# Minibinder design against the UPF0201 protein E6K85_03430

Target, UPF0201 protein E6K85_03430 from Nitrososphaerota (possibly a single domain): MRHSKGVAQGGQGQLKKPAISSPIELKVEAPVNPSEDPQKVIDAIANIVERCSPEFRYGSRVVGRAAGSEPLWVLYEQVRSRSAMGVLRRTLLDNRAGDSTWFLLNKQAATAGIAAVIDEEQESPLGPIRVTISCEELDSLIDWLVPEA

Starting design, a 64-residue minibinder: DEKIEIYEIALKLSYEYLTSQVKRYIKNIKDGKSKEEIEKDKDNIKEAAKDHEKLVLLFLKYLQ

The predicted pose of the binder on its target:
């Protein structure tokens, strides 16, 4: 049903959700090196993966968990605006194991709010952010996030 | 380029953290905190300084 024409279009906050019924689970983690402020690593993760409640644990890493598709919103928008859909799609398919897959982000870019998908851990000084996605309908989720061109 | 900018961000954040840990150490001494807490602060500063040096050297190597 269409909204009235007098309401501002909420397009940037109203992206299409994936047409799947299975739960989506996200795990996010990153190392915290001695030269790093743990709060800045927490903030970096939160900049990219919303609602994951990142926590500094064991004196050495930040871990967060989230559910649903909305925590992926920043990534969804940025892989399109940064022309990185193909790279992320290939990565998600290559890393697939059953109902799970994963990818890496540049941790320092994330402190500036940039979702920079990387292939190798060494591309991120002081280690990467690792995002793990689990879903029984993983193929459909990947097709929603990074469809084939 | 973008990789240089990322290293600059990392260096800035690393330096700010090291400085803040030194300030915390000094404040904790003035506040009369426990010997254990003060010793932990010293250890943290030492580790942060070593890691900061590694980051600086990595950046210099990249520029060559």
């Amino acid at each position: 049903m269409r909204h009235s024409k007098g309401v501002a279009q909420g397009g940037q906050g109203q992206l299409k959700k994936p047409a799947i019924s299975s739960p989506i689970e996200l795990k996010v983690e990153a190392p915290v090196n001695p030269s790093e402020d743990p709060q800045k690593v927490i903030d970096a993760i939160a900049n990219i993966v919303e609602r994951c409640s990142p926590e500094f644990r064991y004196g050495s890493r930040v871990v967060g968990r989230a559910a649903g598709s909305e925590p992926l919103w920043v990534l969804y928008e940025q892989v399109r605006s940064r022309s990185a859909m193909g790279v992320l799609r290939r990565t998600l398919l290559d890393n697939r194991a059953g109902d799970s897959t994963w990818f890496l982000l540049n941790k320092q870019a994330a402190t500036a709010g940039i979702a920079a998908v990387i292939d190798e851990e060494q591309e991120s000084p002081l280690g990467p952010i690792r995002v793990t996605i689990s879903c029984e309908e993983l193929d459909s989720l990947i097709d929603w996030l990074v469809p084939e061109a | 380029d973008e990789k240089i900018e990322i290293y600059e961000i990392a260096l800035k954040l690393s330096y700010e953290y090291l400085t803040s840990q030194v300030k915390r150490y000094i404040k904790n001494i003035k506040d009369g905190k426990s010997k254990e807490e003060i010793e932990k602060d010293k250890d943290n500063i030492k580790e942060a300084a070593k890691d900061h040096e590694k980051l600086v050297l990595l950046f210099l190597k990249y520029l060559q």

The target site comprised a loop from N33 to D37 with the adjoining helical K40, a helical patch at S81 and R82, a largely helical stretch from N106 to A116, and a segment from Q122 to L126. All structures and effects on binding described here were computed, not measured. Each variant was compared with the parent sequence, meaning the best design up to that point.

## Q21N

Binder Q21 sat in helix 1 of the starting design, which had no reliable docked position from which to read contacts. Q21N outperformed that design in silico and became the parent sequence. N21 hydrogen-bonded to the backbone of target S35, suggesting that the shorter side chain held its amide at a suitable distance from the loop.

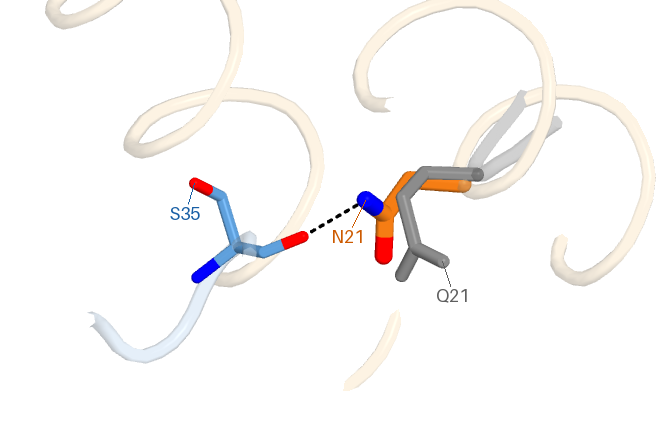
Q21N near target S35, with the old side chain in gray, the new one in orange and target residues in blue. Only one of the repeated predictions is pictured each time, with dashes for its possible hydrogen bonds; the text follows the consensus of the predictions, so the two can differ.

## L55R

Binder L55, in helix 2, rested against target P125. Arginine here underperformed badly in silico, and the binder no longer docked convincingly. A long, charged side chain was probably a poor partner for the nonpolar proline ring.

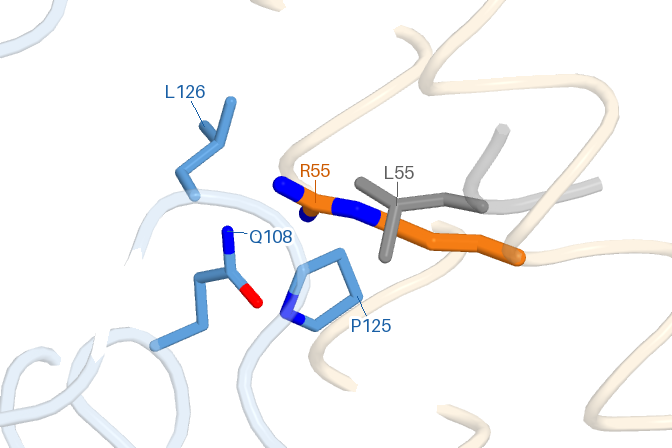
L55R with target Q108, P125 and L126.

## Y17H/N44M/D51I/K54W

In binder helix 1, Y17 lay across target S35, E36, D37 and K40. In helix 2, N44 grazed target P34 and S35, D51 hydrogen-bonded to S35 and touched L126, and K54 met P125 through packing and a backbone hydrogen bond. The variant underperformed in silico. Its placement was uncertain; losing the polar groups at 51 and 54 may have mattered, but no change was isolated.

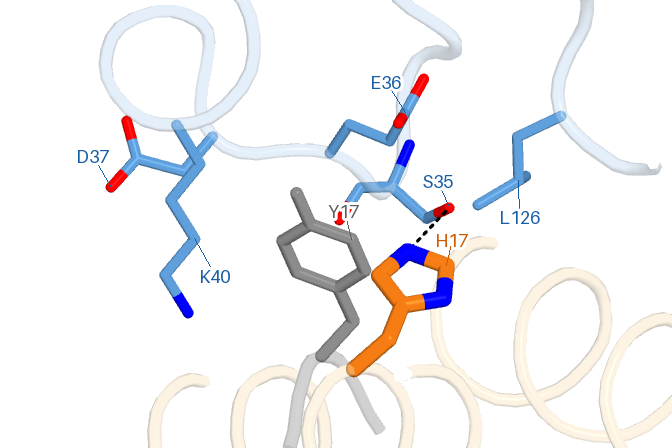
Y17H with target S35, E36, D37, K40 and L126.

## E2Q/I9Q/L13T/L58F

Binder E2 formed a salt bridge with target R82, I9 touched target A112, L13 lay against Q108 and T111, and L58, in helix 2, met P125. Together these changes underperformed the parent sequence in silico. No dependable binding mode emerged, perhaps because helix 1 lost both a charge and nonpolar surface.

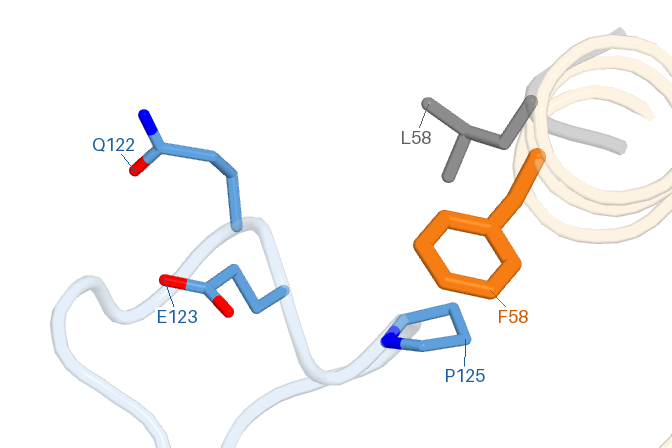
L58F with target Q122, E123 and P125.

## E2K

This change reversed the charge of binder E2, the salt-bridge partner of target R82 at the start of helix 1. E2K underperformed in silico and left the docking unresolved. Lysine would have brought a positive charge toward the arginine, making repulsion a plausible cause.

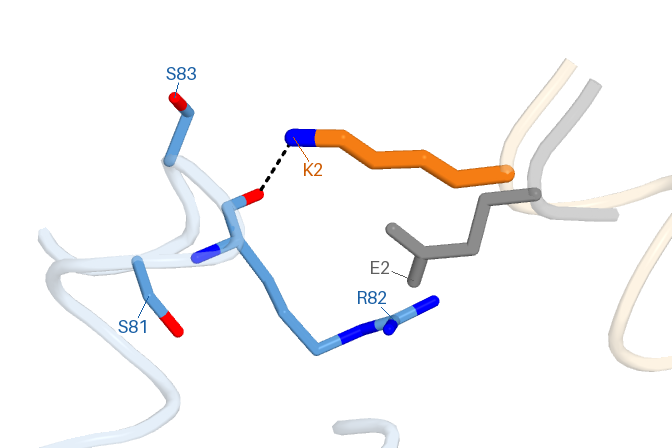
E2K with target S81, R82 and S83.

## L55I

Binder L55, against target P125, was exchanged for its isomer. In silico, the variant outperformed the parent sequence by a wide margin and replaced it. I55 reached both target P125 and L126, while binder E47 gained contact with target P34. Isoleucine branches closer to the backbone, which may have let helix 2 settle more comfortably.

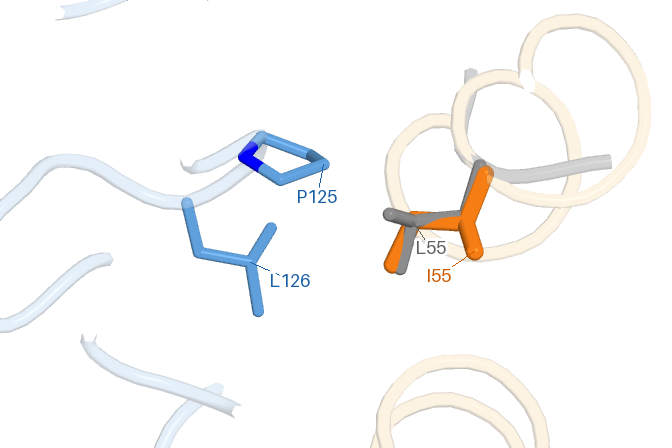
L55I beside target P125 and L126.

## N44I

Binder N44, in helix 2, only brushed target P34 and S35. Isoleucine underperformed severely in silico, and no credible complex was predicted. The original light contact did not explain so large an effect in this background.

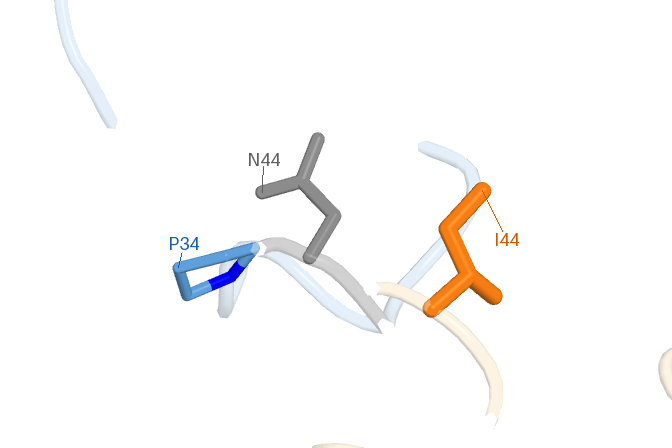
N44I beside target P34.

## A10L

The methyl group of binder A10, in helix 1, packed against target Q108. A10L fell far short of the parent sequence in silico. The binder lost its defined position, possibly because a bulky, purely nonpolar side chain fitted poorly among the amides of target N106 and Q108.

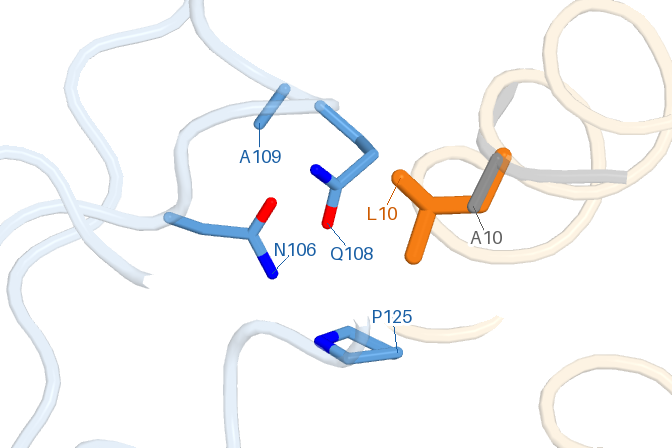
A10L with target N106, Q108, A109 and P125.

## E2L/E5I/L13V

Along binder helix 1, E2 paired with target R82, E5 skimmed I114, and L13 packed against Q108 and T111. The combination underperformed in silico. The salt bridge disappeared, and the new side chains made only glancing contact with those same partners. A looser fit along the helix was the likely cost, though it could not be assigned to one change.

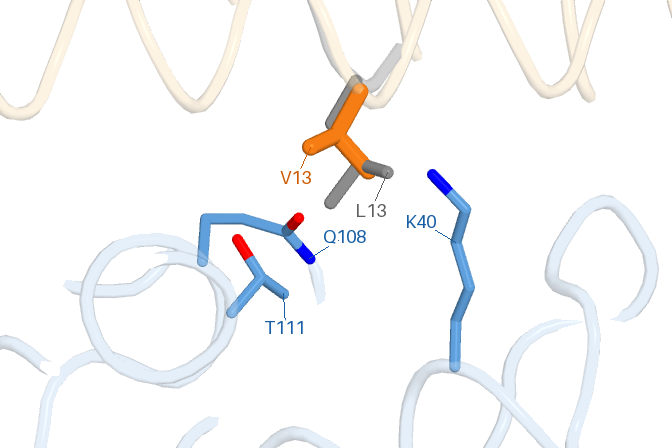
L13V with target K40, Q108 and T111.

## L13Y/E47W/D51V

Binder L13 touched target Q108 and T111, E47 rested on P34, and D51 contacted L126 and hydrogen-bonded to S35. This variant underperformed heavily in silico.

Y13 actually made broader contact, hydrogen-bonding to target E36 and also reaching K40 and L126. However, W47 barely met target N33, and V51 kept L126 but could not hydrogen-bond to S35. Binder Y17 lost target D37 and K40, and the hydrogen bonds of binder Y17 and N21 with the loop were rearranged. Disturbance around this loop may have outweighed the added contact.

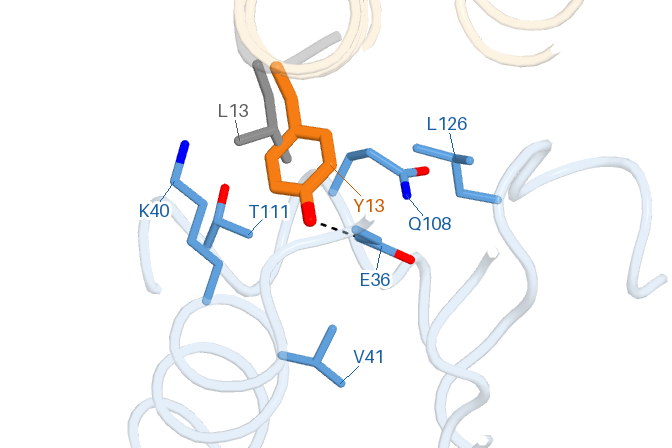
L13Y with target E36, K40, Q108, T111 and L126.

## I55A

Binder I55 lay against target P125 and L126. Trimming it to alanine outperformed the parent sequence in silico, and the change was kept.

A55 touched only target P125, and the interface shifted around it. Binder A10 reached P125, D51 gained a hydrogen bond to target N33, and I9 moved from target A112 to Q108. Binder L13 lost target T111, and K54 lost its hydrogen bond to P125. The preference for alanine over isoleucine, leucine and arginine suggested that little room was available beside the proline.

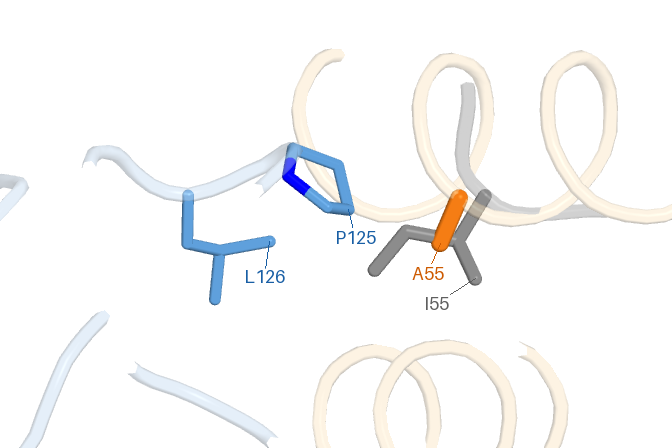
I55A beside target P125 and L126.

## L13V/Y17N/N44I/E47Q

Binder L13 contacted target Q108, and Y17 spanned S35 to D37, K40 and L126. Binder N44 lightly touched target P34 and S35, and E47 packed on P34. In silico, the result underperformed the parent sequence. V13 retained Q108 and I44 sat more firmly on P34 and S35, but N17 and Q47 only grazed the target. Losing the broad tyrosine ring was a plausible cause, although it was not tested alone.

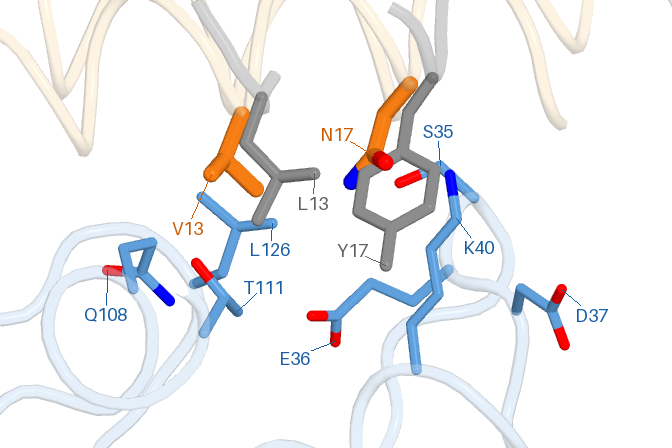
Y17N and L13V with target S35, E36, D37, K40, Q108 and L126.

## D51H

Binder D51 hydrogen-bonded to target N33 and S35 and packed against N33 and L126. Histidine performed about the same in silico, so the parent sequence stayed. H51 kept the packing without the hydrogen bonds, and binder Y17 lost target S35. New contacts from binder I9, N21 and N44, to target A112, S35 and P34 respectively, may have compensated.

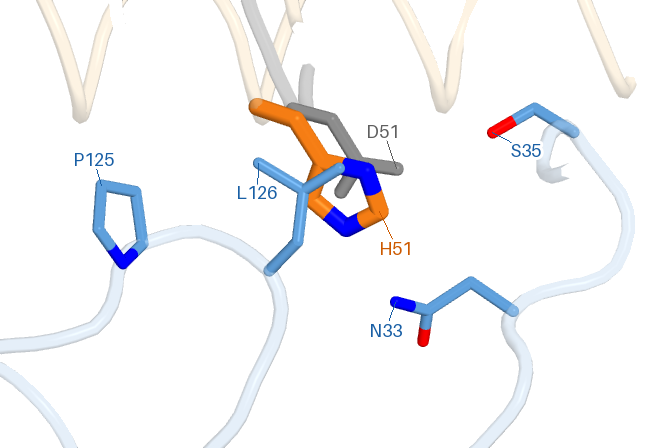
D51H with target N33, S35, P125 and L126.

## S14T/N44I/I45A

Binder S14, in helix 1, just reached target L126. In helix 2, N44 skimmed target P34 and S35, and I45 had no consistent target contact. The variant outperformed the parent sequence in silico, and all three changes were carried forward.

T14 packed against target L126, probably through its added methyl group, and I44 against P34. A45 remained out of contact, and binder I9 lost target Q108. Since N44I alone had done so poorly earlier, its effect apparently depended on the surrounding sequence, which now included alanines at 45 and 55.

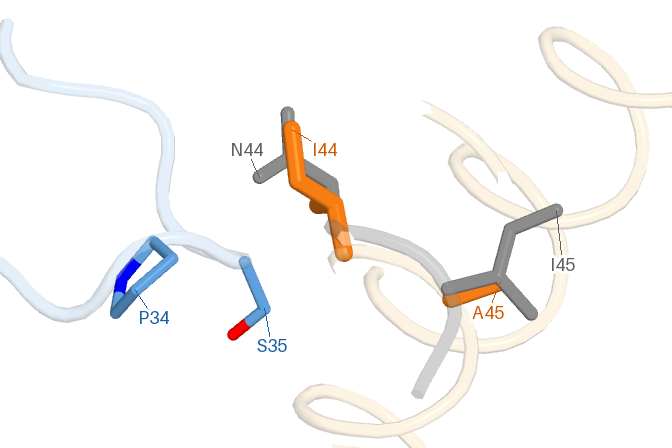
N44I and I45A near target P34 and S35.

## I6V

Binder I6, in helix 1, packed against target A109 and I114. The smaller valine was level with the parent sequence in silico and was not adopted. V6 kept A109 but lost I114, while binder E5 picked up I114 and I9 reached A109. The neighbors seemed to make up for the missing carbon.

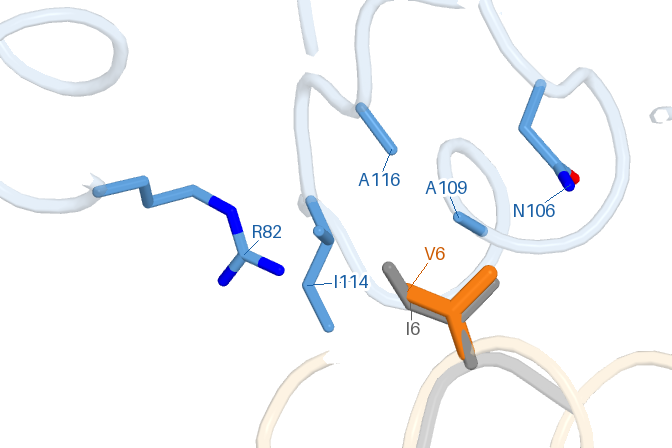
I6V with target N106, A109, I114 and A116.

## E2L/I6V/A10N

Binder E2 made its salt bridge with target R82, I6 touched A109 and I114, and A10 met Q108. This set neither outperformed nor underperformed in silico, leaving the parent sequence in place.

L2 packed against target R82 without the charge pair, and V6 contacted N106 and A109. N10 hydrogen-bonded to target N106 and Q108 and touched P125, interactions that suited its amide. Those hydrogen bonds may have offset the lost salt bridge.

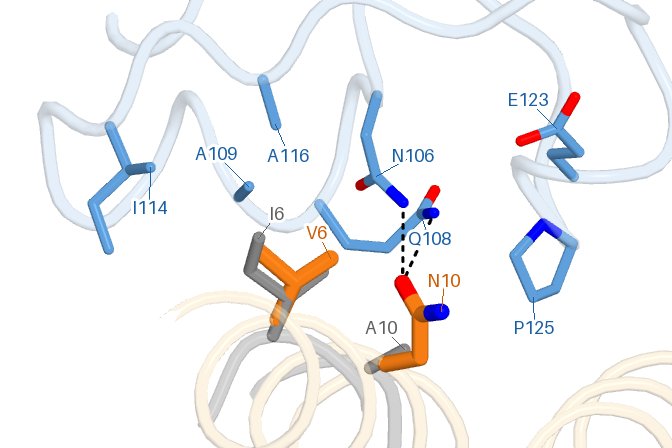
I6V and A10N with target N106, Q108, A109, I114 and P125.

## L13F/Y17M/A55R

Binder L13 touched target Q108, and A55 sat against P125. Binder Y17 covered target S35 to D37, K40 and L126, with a hydrogen bond to the D37 backbone. The variant underperformed sharply in silico and could not be placed reliably. Arginine at 55 had already been damaging alone, making it a likely contributor, though the other changes may have added to the loss.

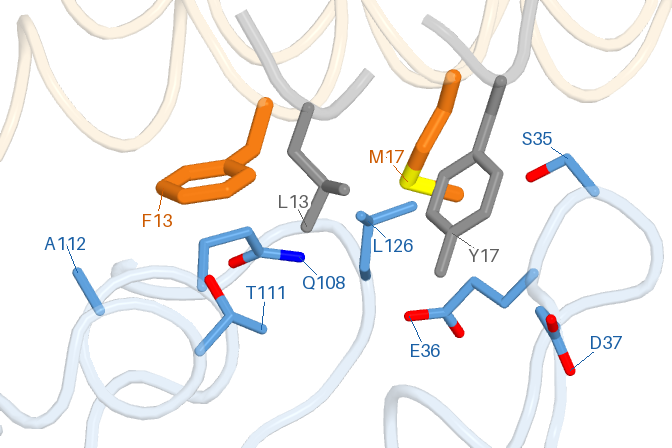
Y17M and L13F with target S35, E36, D37, Q108 and L126.

## I6V/A10N/E47L/D51Q

Binder I6 contacted target A109 and I114, and A10 touched Q108. By now E47 had no lasting target contact, while D51 hydrogen-bonded to target N33 and S35 and packed on L126. These changes outperformed the parent sequence in silico and were kept.

V6 fitted against target N106, A109 and A116, and N10 again hydrogen-bonded to N106 and Q108 while touching P125. L47 added nonpolar contact with target P34, and Q51 retained L126 and the S35 hydrogen bond. Binder E5 gained target I114, and I9 gained Q108 and A109. Compared with E2L/I6V/A10N, this variant both preserved E2 and altered helix 2, so either difference could have supplied the advantage.

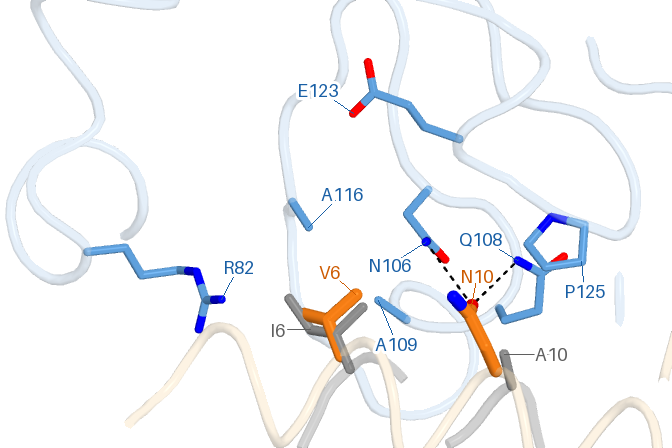
I6V and A10N with target R82, N106, Q108, A109, A116 and P125.

## Final design

The best design overall was I6V/A10N/S14T/Q21N/N44I/I45A/E47L/D51Q/L55A. It far outperformed the starting design in silico, and its interface was predicted with confidence.

Final sequence: DEKIEVYEINLKLTYEYLTSNVKRYIKNIKDGKSKEEIEKDKDIAKLAAKQHEKAVLLFLKYLQ

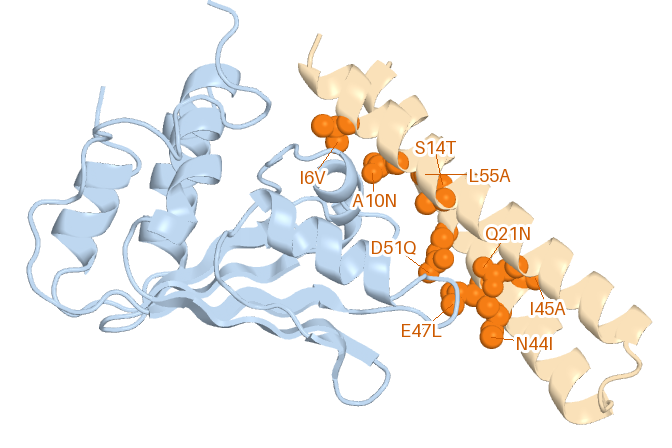
The final complex, with the target in pale blue, the binder in pale orange and side chains that differ from the start as orange spheres.

## What the predictions favored for this target

Around target P125 and L126, the predictions favored close nonpolar packing, with a small residue at binder position 55. Binder T14, K54 and L58 completed this patch, along with L13 and Q51.

At the target loop from N33 to D37, the favored design combined hydrogen bonds from binder N21 and Q51 to S35 with nonpolar I44 and L47 against P34. Isoleucine at 44 succeeded only in a later background, and histidine was tolerated at 51. Binder Y17 supplied a broad aromatic surface and a hydrogen bond to the target D37 backbone.

Along the rest of helix 1, the modelled interface used aliphatic residues at binder positions 6, 9 and 13 near target Q108 and A109, and an amide at 10 for target N106 and Q108. Acidic binder E2 and E16 paired with target R82 and K40, although leucine at 2 was tolerated in one combination.

The clearest things to avoid, according to the predictions, were arginine at binder position 55, leucine at 10 and lysine at 2. Every variant that replaced binder L13 or Y17 also underperformed in silico, as did those with isoleucine or valine at 51, but always alongside other changes.